# An antibody Fv against acyl-CoA thioesterase

The starting design is an antibody Fv that sits across several strands and adjoining loops of acyl-CoA thioesterase from Nitriliruptor sp. Every structure and binding outcome here is a computational prediction, and none comes from an assay.

Target: MPTTLRVRFHELDPYGHVNHAVYLTYLEVARIDHLAARGIDLLELAGRTGAQLVVAGIEVDELAAAVAGDELTVTCTLQERRRASARFVQEIHREASVLVRARVRTAMIDPAGRAVALPEELVTAMEGPVAR

Starting design: VH: QVQLQQSDAELVKPGASVKISCKASGYTFTDDFLHWVKQKPEQGLEWIGYILPDTGKTKYNEKFKGKATLTADKSSSTAYMQLNSLTSEDSAVYFCKMSIFDYWGQGTTLTVSS VL: DIVMTQSQKFMSTSLGNRVSVTCKASQNVGRELAWFQQKPGQSPKTLIYSASFRLSGVPDRFTGSGSGTDFTLTINNVQSEDLAEYFCQQDYGVPVTFGGGTKLEIK

Folding the sequences together gives this model.
Amino acid sequence: MPTTLRVRFHELDPYGHVNHAVYLTYLEVARIDHLAARGIDLLELAGRTGAQLVVAGIEVDELAAAVAGDELTVTCTLQERRRASARFVQEIHREASVLVRARVRTAMIDPAGRAVALPEELVTAMEGPVAR
Amino acid sequence: QVQLQQSDAELVKPGASVKISCKASGYTFTDDFLHWVKQKPEQGLEWIGYILPDTGKTKYNEKFKGKATLTADKSSSTAYMQLNSLTSEDSAVYFCKMSIFDYWGQGTTLTVSS
Amino acid sequence: DIVMTQSQKFMSTSLGNRVSVTCKASQNVGRELAWFQQKPGQSPKTLIYSASFRLSGVPDRFTGSGSGTDFTLTINNVQSEDLAEYFCQQDYGVPVTFGGGTKLEIK
């Protein structure tokens, strides 16, 4: 499920472009929304299981700049799921223009910092349709 | 494996309408934009528009407003393009394409002939 | 509309040569330029996006360069499987527009 958002003035660097780090926040919101649309609340899951889905790696290509007032659509597509990790491919769009492209590796980590299996409910949600 | 499977070639008469389908598999249909592109022999490629299947939002090339109508059926993971009031100028190969990854449908040949 | 012009419709070369396919935009499109390969009877295939980023699986003998209005796809060490038509595309503006294509023939 794509996420729609609007660039805020305070998210800009001194040159009037979206701060590089803010794109990571947009990508994160979209991953959270993607899982929430499938019935998964990541905070609830972490509290119940004791394990967290964390970013293990991220590659970001900034292809063009976003500016204040832009309405952006952030996509989130599951590319690959392994026993303890999942990889997402994400894009940030302004209409037909792709401004940012990213590949995000996530891993399920217990309180001791060890990789653990993705819970079955999370796997089912990641690979299933939007629950809405 | 991500796949976009398009409907079979169509032979139609001038003035008719046709509906071309694009069925998605191997990814979640509502996660991305889906574009439509026209290719005439020896004339290259023209962008028709996109649909965002999650919301049904569309954007059209002005040249195709009134000619093409883009829709999506979430339950069957299928996008549709209807072409109205067909003329010989509409004879072409039509492709669907997603934005993420390099996935194009195989193309649907439309022939408009009297 | 932003007009994308590929001034050479046809190019001929020999195996192992270097060729350059050019594309000119009618206005500044930054780096929002892609290159596609289409072999006879097939769907287009993306080679390059954002002027110079190769898609995964594309041989490194394909390189893209340029920004603004002038763009080049360079094919080093041309192989027989490179027999195809090459299109540029901008997505800076709406509508998305394509160049007219350049057919590469191998002698």

Binder residues are labelled heavy or light, and numbering runs sequentially along each chain rather than following an antibody scheme. The heavy chain's CDR-H1 and CDR-H2 meet the target's N-terminus, while CDR-H3 rests on target Thr77, Val89 and Glu91. The light chain covers the patch around target Leu63 and Ser97.

## The central strands and the light-chain flank

What does heavy F101I do in CDR-H3? It brings a predicted loss, so the starting design remains the running best. Heavy Phe101 lies against target Thr77 and Val89, whereas the variant cannot be placed reliably. A broad ring may cover these strands better than a smaller, branched side chain.

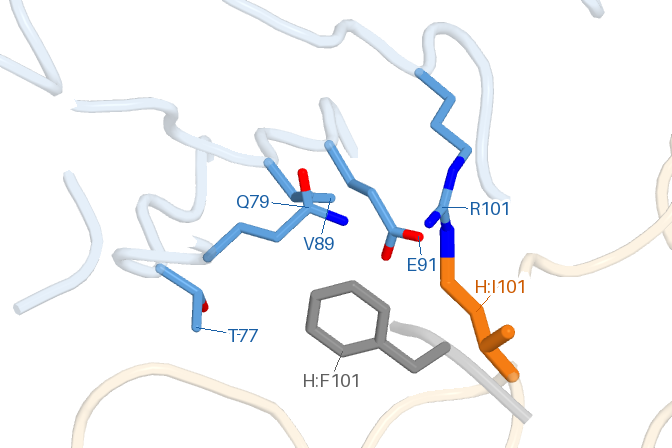
Heavy F101I beside target Thr77 and Val89, with the old side chain gray, the new one orange and target residues blue. Each close-up shows one of several predicted models, with close polar atoms joined by dashes; the text follows the consensus of the predictions, so the two can differ.

How do heavy D32S and light Y49N fare together? The predicted loss is large, and neither is kept. Heavy Asp32 sits near the like charge of target Glu91, while light Tyr49 hydrogen-bonds to target Asp61 and touches Leu63 and Arg101. No dependable pose emerges. Losing the ring may outweigh any relief from repulsion, but the two effects cannot be separated.

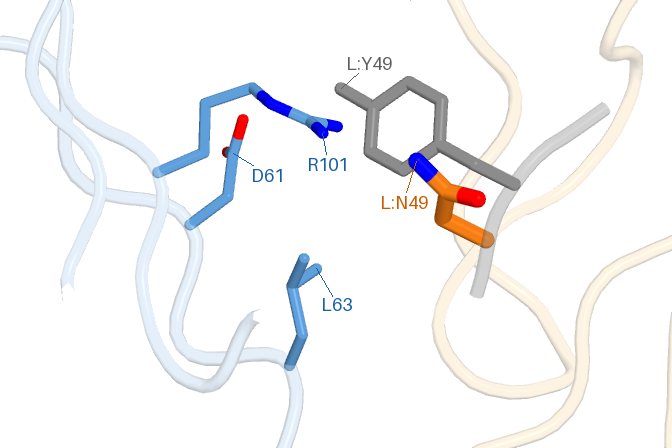
Light Y49N with target Asp61, Leu63 and Arg101.

What follows from light E32F in CDR-L1? A predicted gain makes this the running best. Light Glu32 touches target Ala64 and hydrogen-bonds to Ser97. Phenylalanine gives up that bond but lies against target Ala64, Ser97 and Leu99, suggesting that this largely nonpolar patch prefers a ring to a charge.

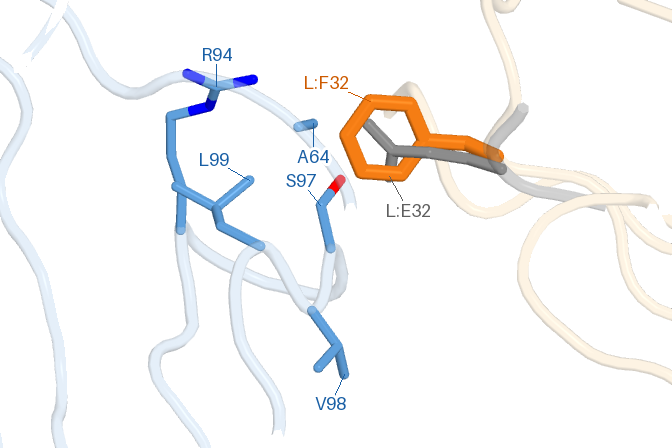
Light E32F among target Ala64, Ser97 and Leu99.

Where do heavy I100P and light Y92E lead? The prediction is essentially unchanged, and the running best stays. Heavy Ile100 contacts target Val89, Gln90 and Glu91, and proline trades Gln90 for Thr77. Light Glu92 keeps tyrosine's hydrogen bond to target Ser97, plausibly because the binder's backbone makes it.

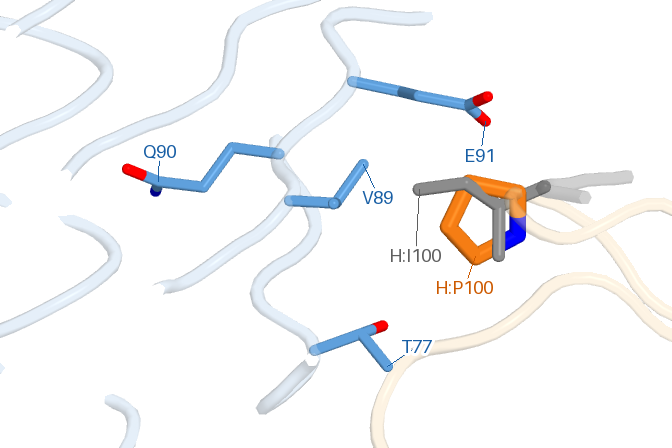
Heavy I100P near target Thr77, Val89, Gln90 and Glu91.

## The target's N-terminus and nearby surfaces

What happens with heavy T55L, light D91S and light Y92E? They give a predicted gain, and all three carry forward. Heavy Thr55 has no lasting contact, but leucine reaches the nonpolar target residues Met1 and Pro2. Light Ser91 retains aspartate's backbone hydrogen bond to target Ser97, adds one between the two backbones and touches target Ala96. Light Glu92 now only grazes target Ser97, and heavy Asp31 loses its salt bridge to target Arg38. Added nonpolar contact and backbone pairing may both help, though this round isolates neither.

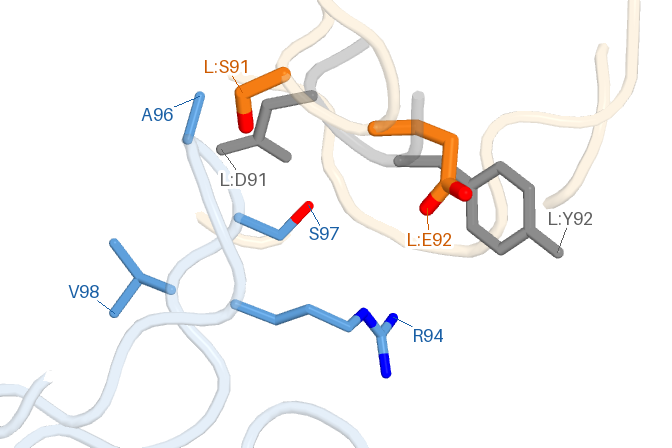
Light D91S and Y92E alongside target Arg94, Ala96 and Ser97.

How does the design respond to heavy D31F, F33N and D54I? It shows a large predicted loss, and the set is dropped. Both heavy-chain aspartates hydrogen-bond to the backbone of target Met1, and heavy Asp31 also bonds to target His34. Heavy Phe33 covers target Thr73, Thr75 and His93. The variant's placement is uncertain, but nonpolar side chains cannot supply those bonds, and asparagine offers less surface than a ring.

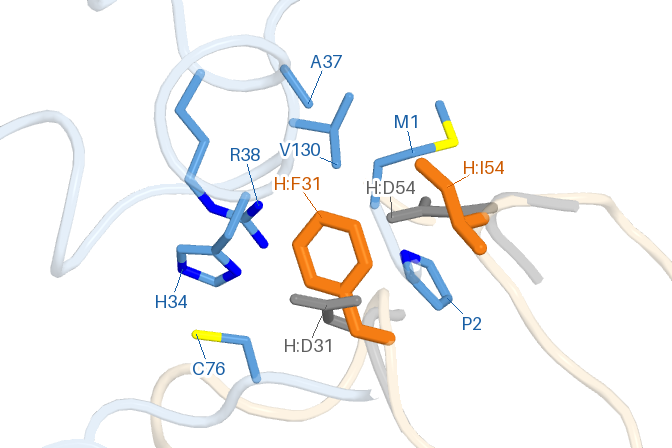
Heavy D31F and D54I, laid onto the earlier design's pose, near target Met1, Pro2, His34 and Arg38.

What comes of heavy D32G, heavy L55F and light S91K? A large predicted loss leaves the running best in place. Beforehand, heavy Asp32 lies near target Glu91, heavy Leu55 touches target Met1 and Pro2, and light Ser91 pairs with target Ser97. With no trustworthy new pose, explanations are tentative: glycine may loosen CDR-H1, or the larger side chains may crowd their sites.

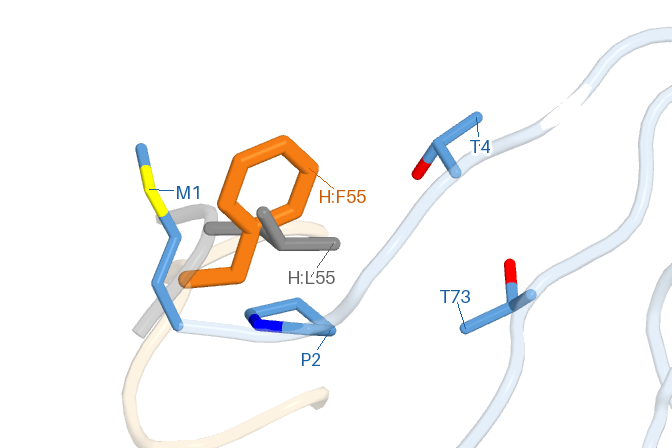
Heavy L55F beside target Met1 and Pro2.

What does heavy F33L do alone? The result is a predicted loss, so phenylalanine stays. Its ring spans target Thr73, Thr75 and His93, while leucine reaches only His93. Heavy Tyr50 also loses its hydrogen bond to target Glu95, although heavy Lys59 gains a salt bridge there. Nonpolar character seems insufficient without the ring's breadth.

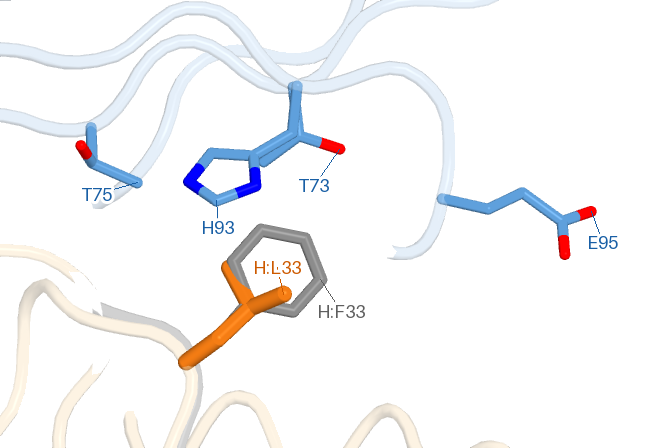
Heavy F33L with target Thr73, Thr75 and His93.

How do heavy D31E, heavy S99T and light F32W work out? The predicted loss is large, and none is retained. In the running best, heavy Asp31 bonds to target Met1 and His34, heavy Ser99 bonds to target Glu91 and His93, and light Phe32 covers target Ala64, Ser97 and Leu99. The variant has no convincing placement. Each replacement keeps similar chemistry but adds bulk, so at least one site may be short of room.

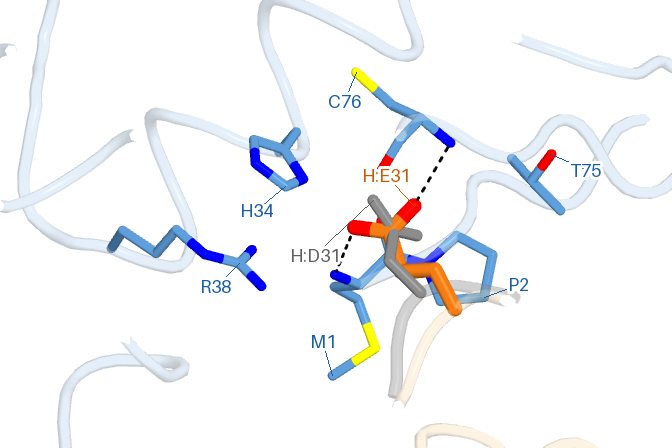
Heavy D31E among target Met1, His34 and Cys76.

## Around the rim

What is the effect of heavy K59R with light V96I? The pair produces a large predicted loss and is set aside. Heavy Lys59 and light Val96 only brush the target. Arginine forms a salt bridge with target Glu95, and isoleucine settles against target Ala96. These added contacts do not explain the outcome.

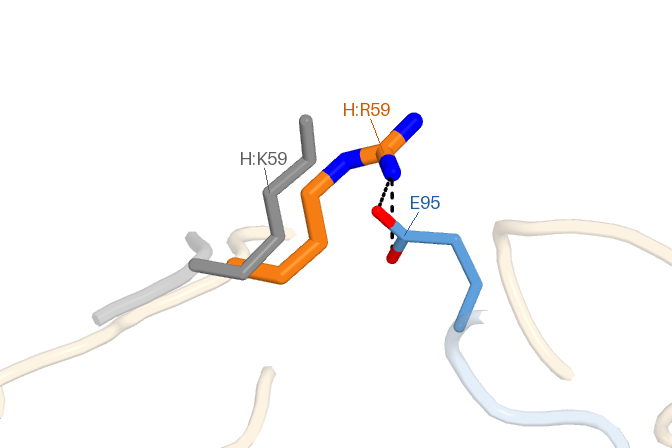
Heavy K59R next to target Glu95.

What about heavy L55F paired with light Y49F? A predicted loss means neither carries forward. Heavy Phe55 still touches target Met1 and Pro2, and light Phe49 still meets target Leu63 and Arg101. However, heavy Asp31 and Asp54 both lose their hydrogen bonds to the backbone of target Met1. The bulkier heavy Phe55 may disturb that arrangement, though the missing light-chain hydroxyl could also matter.

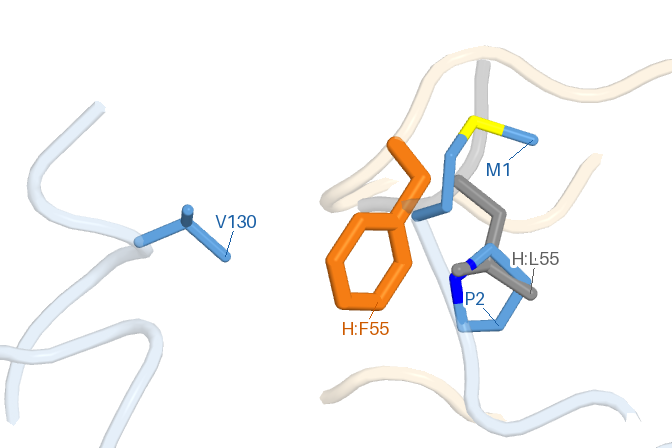
Heavy L55F near target Met1, Pro2 and Val130, with the old binder laid onto the new pose.

How does heavy Y27D fare in CDR-H1? On its own it causes a large predicted loss, and tyrosine remains. Heavy Tyr27 rests against target Leu78 and Glu127, while the variant's contacts cannot be assigned reliably. Aspartate probably sacrifices that packing and brings a negative charge toward the target glutamate.

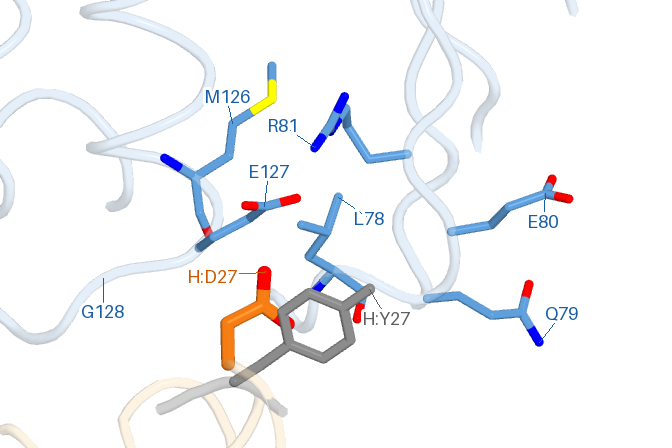
Heavy Y27D, laid onto the earlier design's pose, beside target Leu78, Glu80 and Glu127.

## The Leu63 patch and neighbouring strands

Where do heavy T28W, light F32G and light Y49K take the design? They yield a predicted loss, and the running best holds. Heavy position 28 makes only glancing contact before and after. Light Gly32 loses the ring's contacts with target Ala64, Ser97 and Leu99. Light Lys49 exchanges packing against target Leu63 and Arg101 for a salt bridge to target Glu91, while sitting near the positive Arg101. Lost packing and repulsion may outweigh the new bridge.

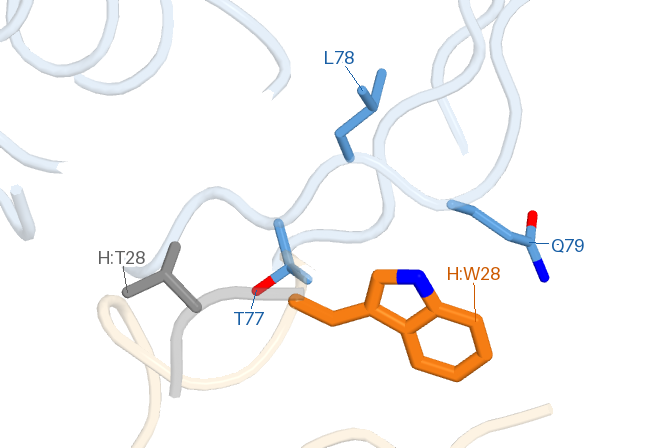
Heavy T28W near target Thr77, Leu78 and Gln79, with the old binder laid onto the new pose.

What do heavy L55I and light F32R do together? Both are discarded after a large predicted loss. Heavy Leu55 contacts target Met1 and Pro2, and light Phe32 covers the patch at target Ala64 and Leu99. No reliable pose shows what replaces these contacts. Arginine may suit that nonpolar patch poorly, but isoleucine's different branching could contribute.

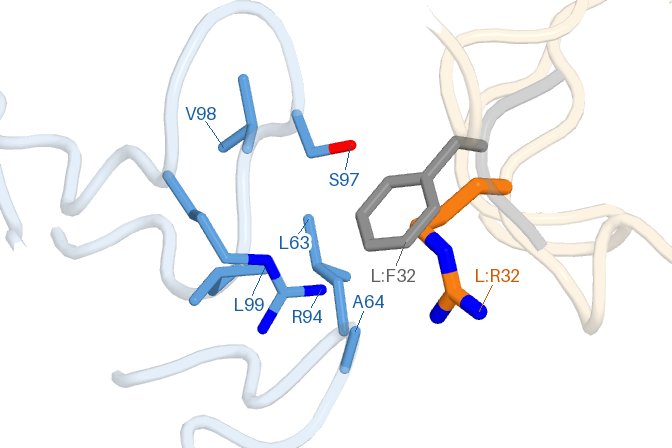
Light F32R among target Ala64, Arg94, Ser97 and Leu99.

What results from heavy I100A and light F53Y? The pair brings a predicted gain and joins the running best. Heavy Ile100 touches target Val89 and Glu91, while alanine keeps only Val89. Light Tyr53 meets target Asp61 and Leu63 just as phenylalanine does, and heavy Tyr27 gains contact with target Gln79. Less nonpolar bulk beside one acid or a hydroxyl near another may help, but the contacts do not settle which.

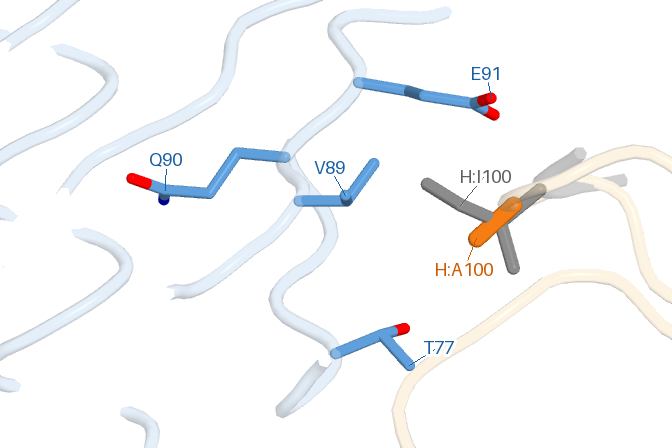
Heavy I100A beside target Val89 and Glu91.

## The whole interface

The overall best design carries heavy T55L and I100A with light E32F, F53Y, D91S and Y92E. It shows a large predicted gain over the start, and its interface is modelled with confidence.

Final design: VH: QVQLQQSDAELVKPGASVKISCKASGYTFTDDFLHWVKQKPEQGLEWIGYILPDLGKTKYNEKFKGKATLTADKSSSTAYMQLNSLTSEDSAVYFCKMSAFDYWGQGTTLTVSS VL: DIVMTQSQKFMSTSLGNRVSVTCKASQNVGRFLAWFQQKPGQSPKTLIYSASYRLSGVPDRFTGSGSGTDFTLTINNVQSEDLAEYFCQQSEGVPVTFGGGTKLEIK

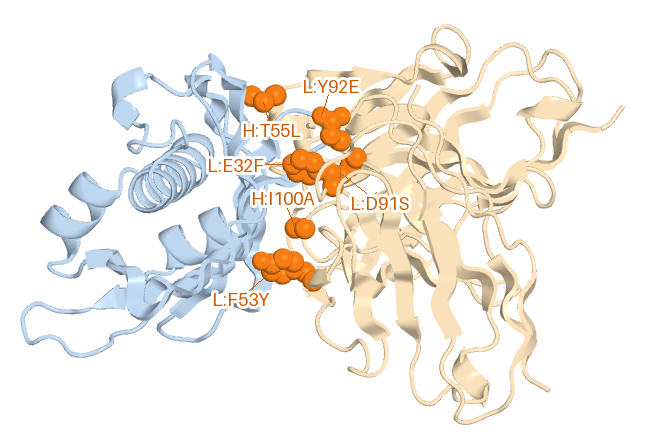
The final complex, with the target pale blue, the binder pale orange and side chains that differ from the start as orange spheres.

The predictions favor aromatic side chains at heavy 27, 33 and 101 and light 32, each supported by a single replacement. Evidence from combined replacements is less direct. It favors heavy Asp31, Asp54 and Leu55 around the target's N-terminus, a small light Ser91 pairing with the backbone of target Ser97, compact heavy Ser99 and Ala100 over the strands, and light Tyr49 and Tyr53 against target Leu63.

The predictions disfavor shrinking the key rings, putting charge at heavy 27 or light 32, and combinations that add bulk around the hydrogen bonds to target Met1. An extra salt bridge is no assurance of better predicted binding, so the favored design preserves broad ring contacts and closely fitted hydrogen bonds.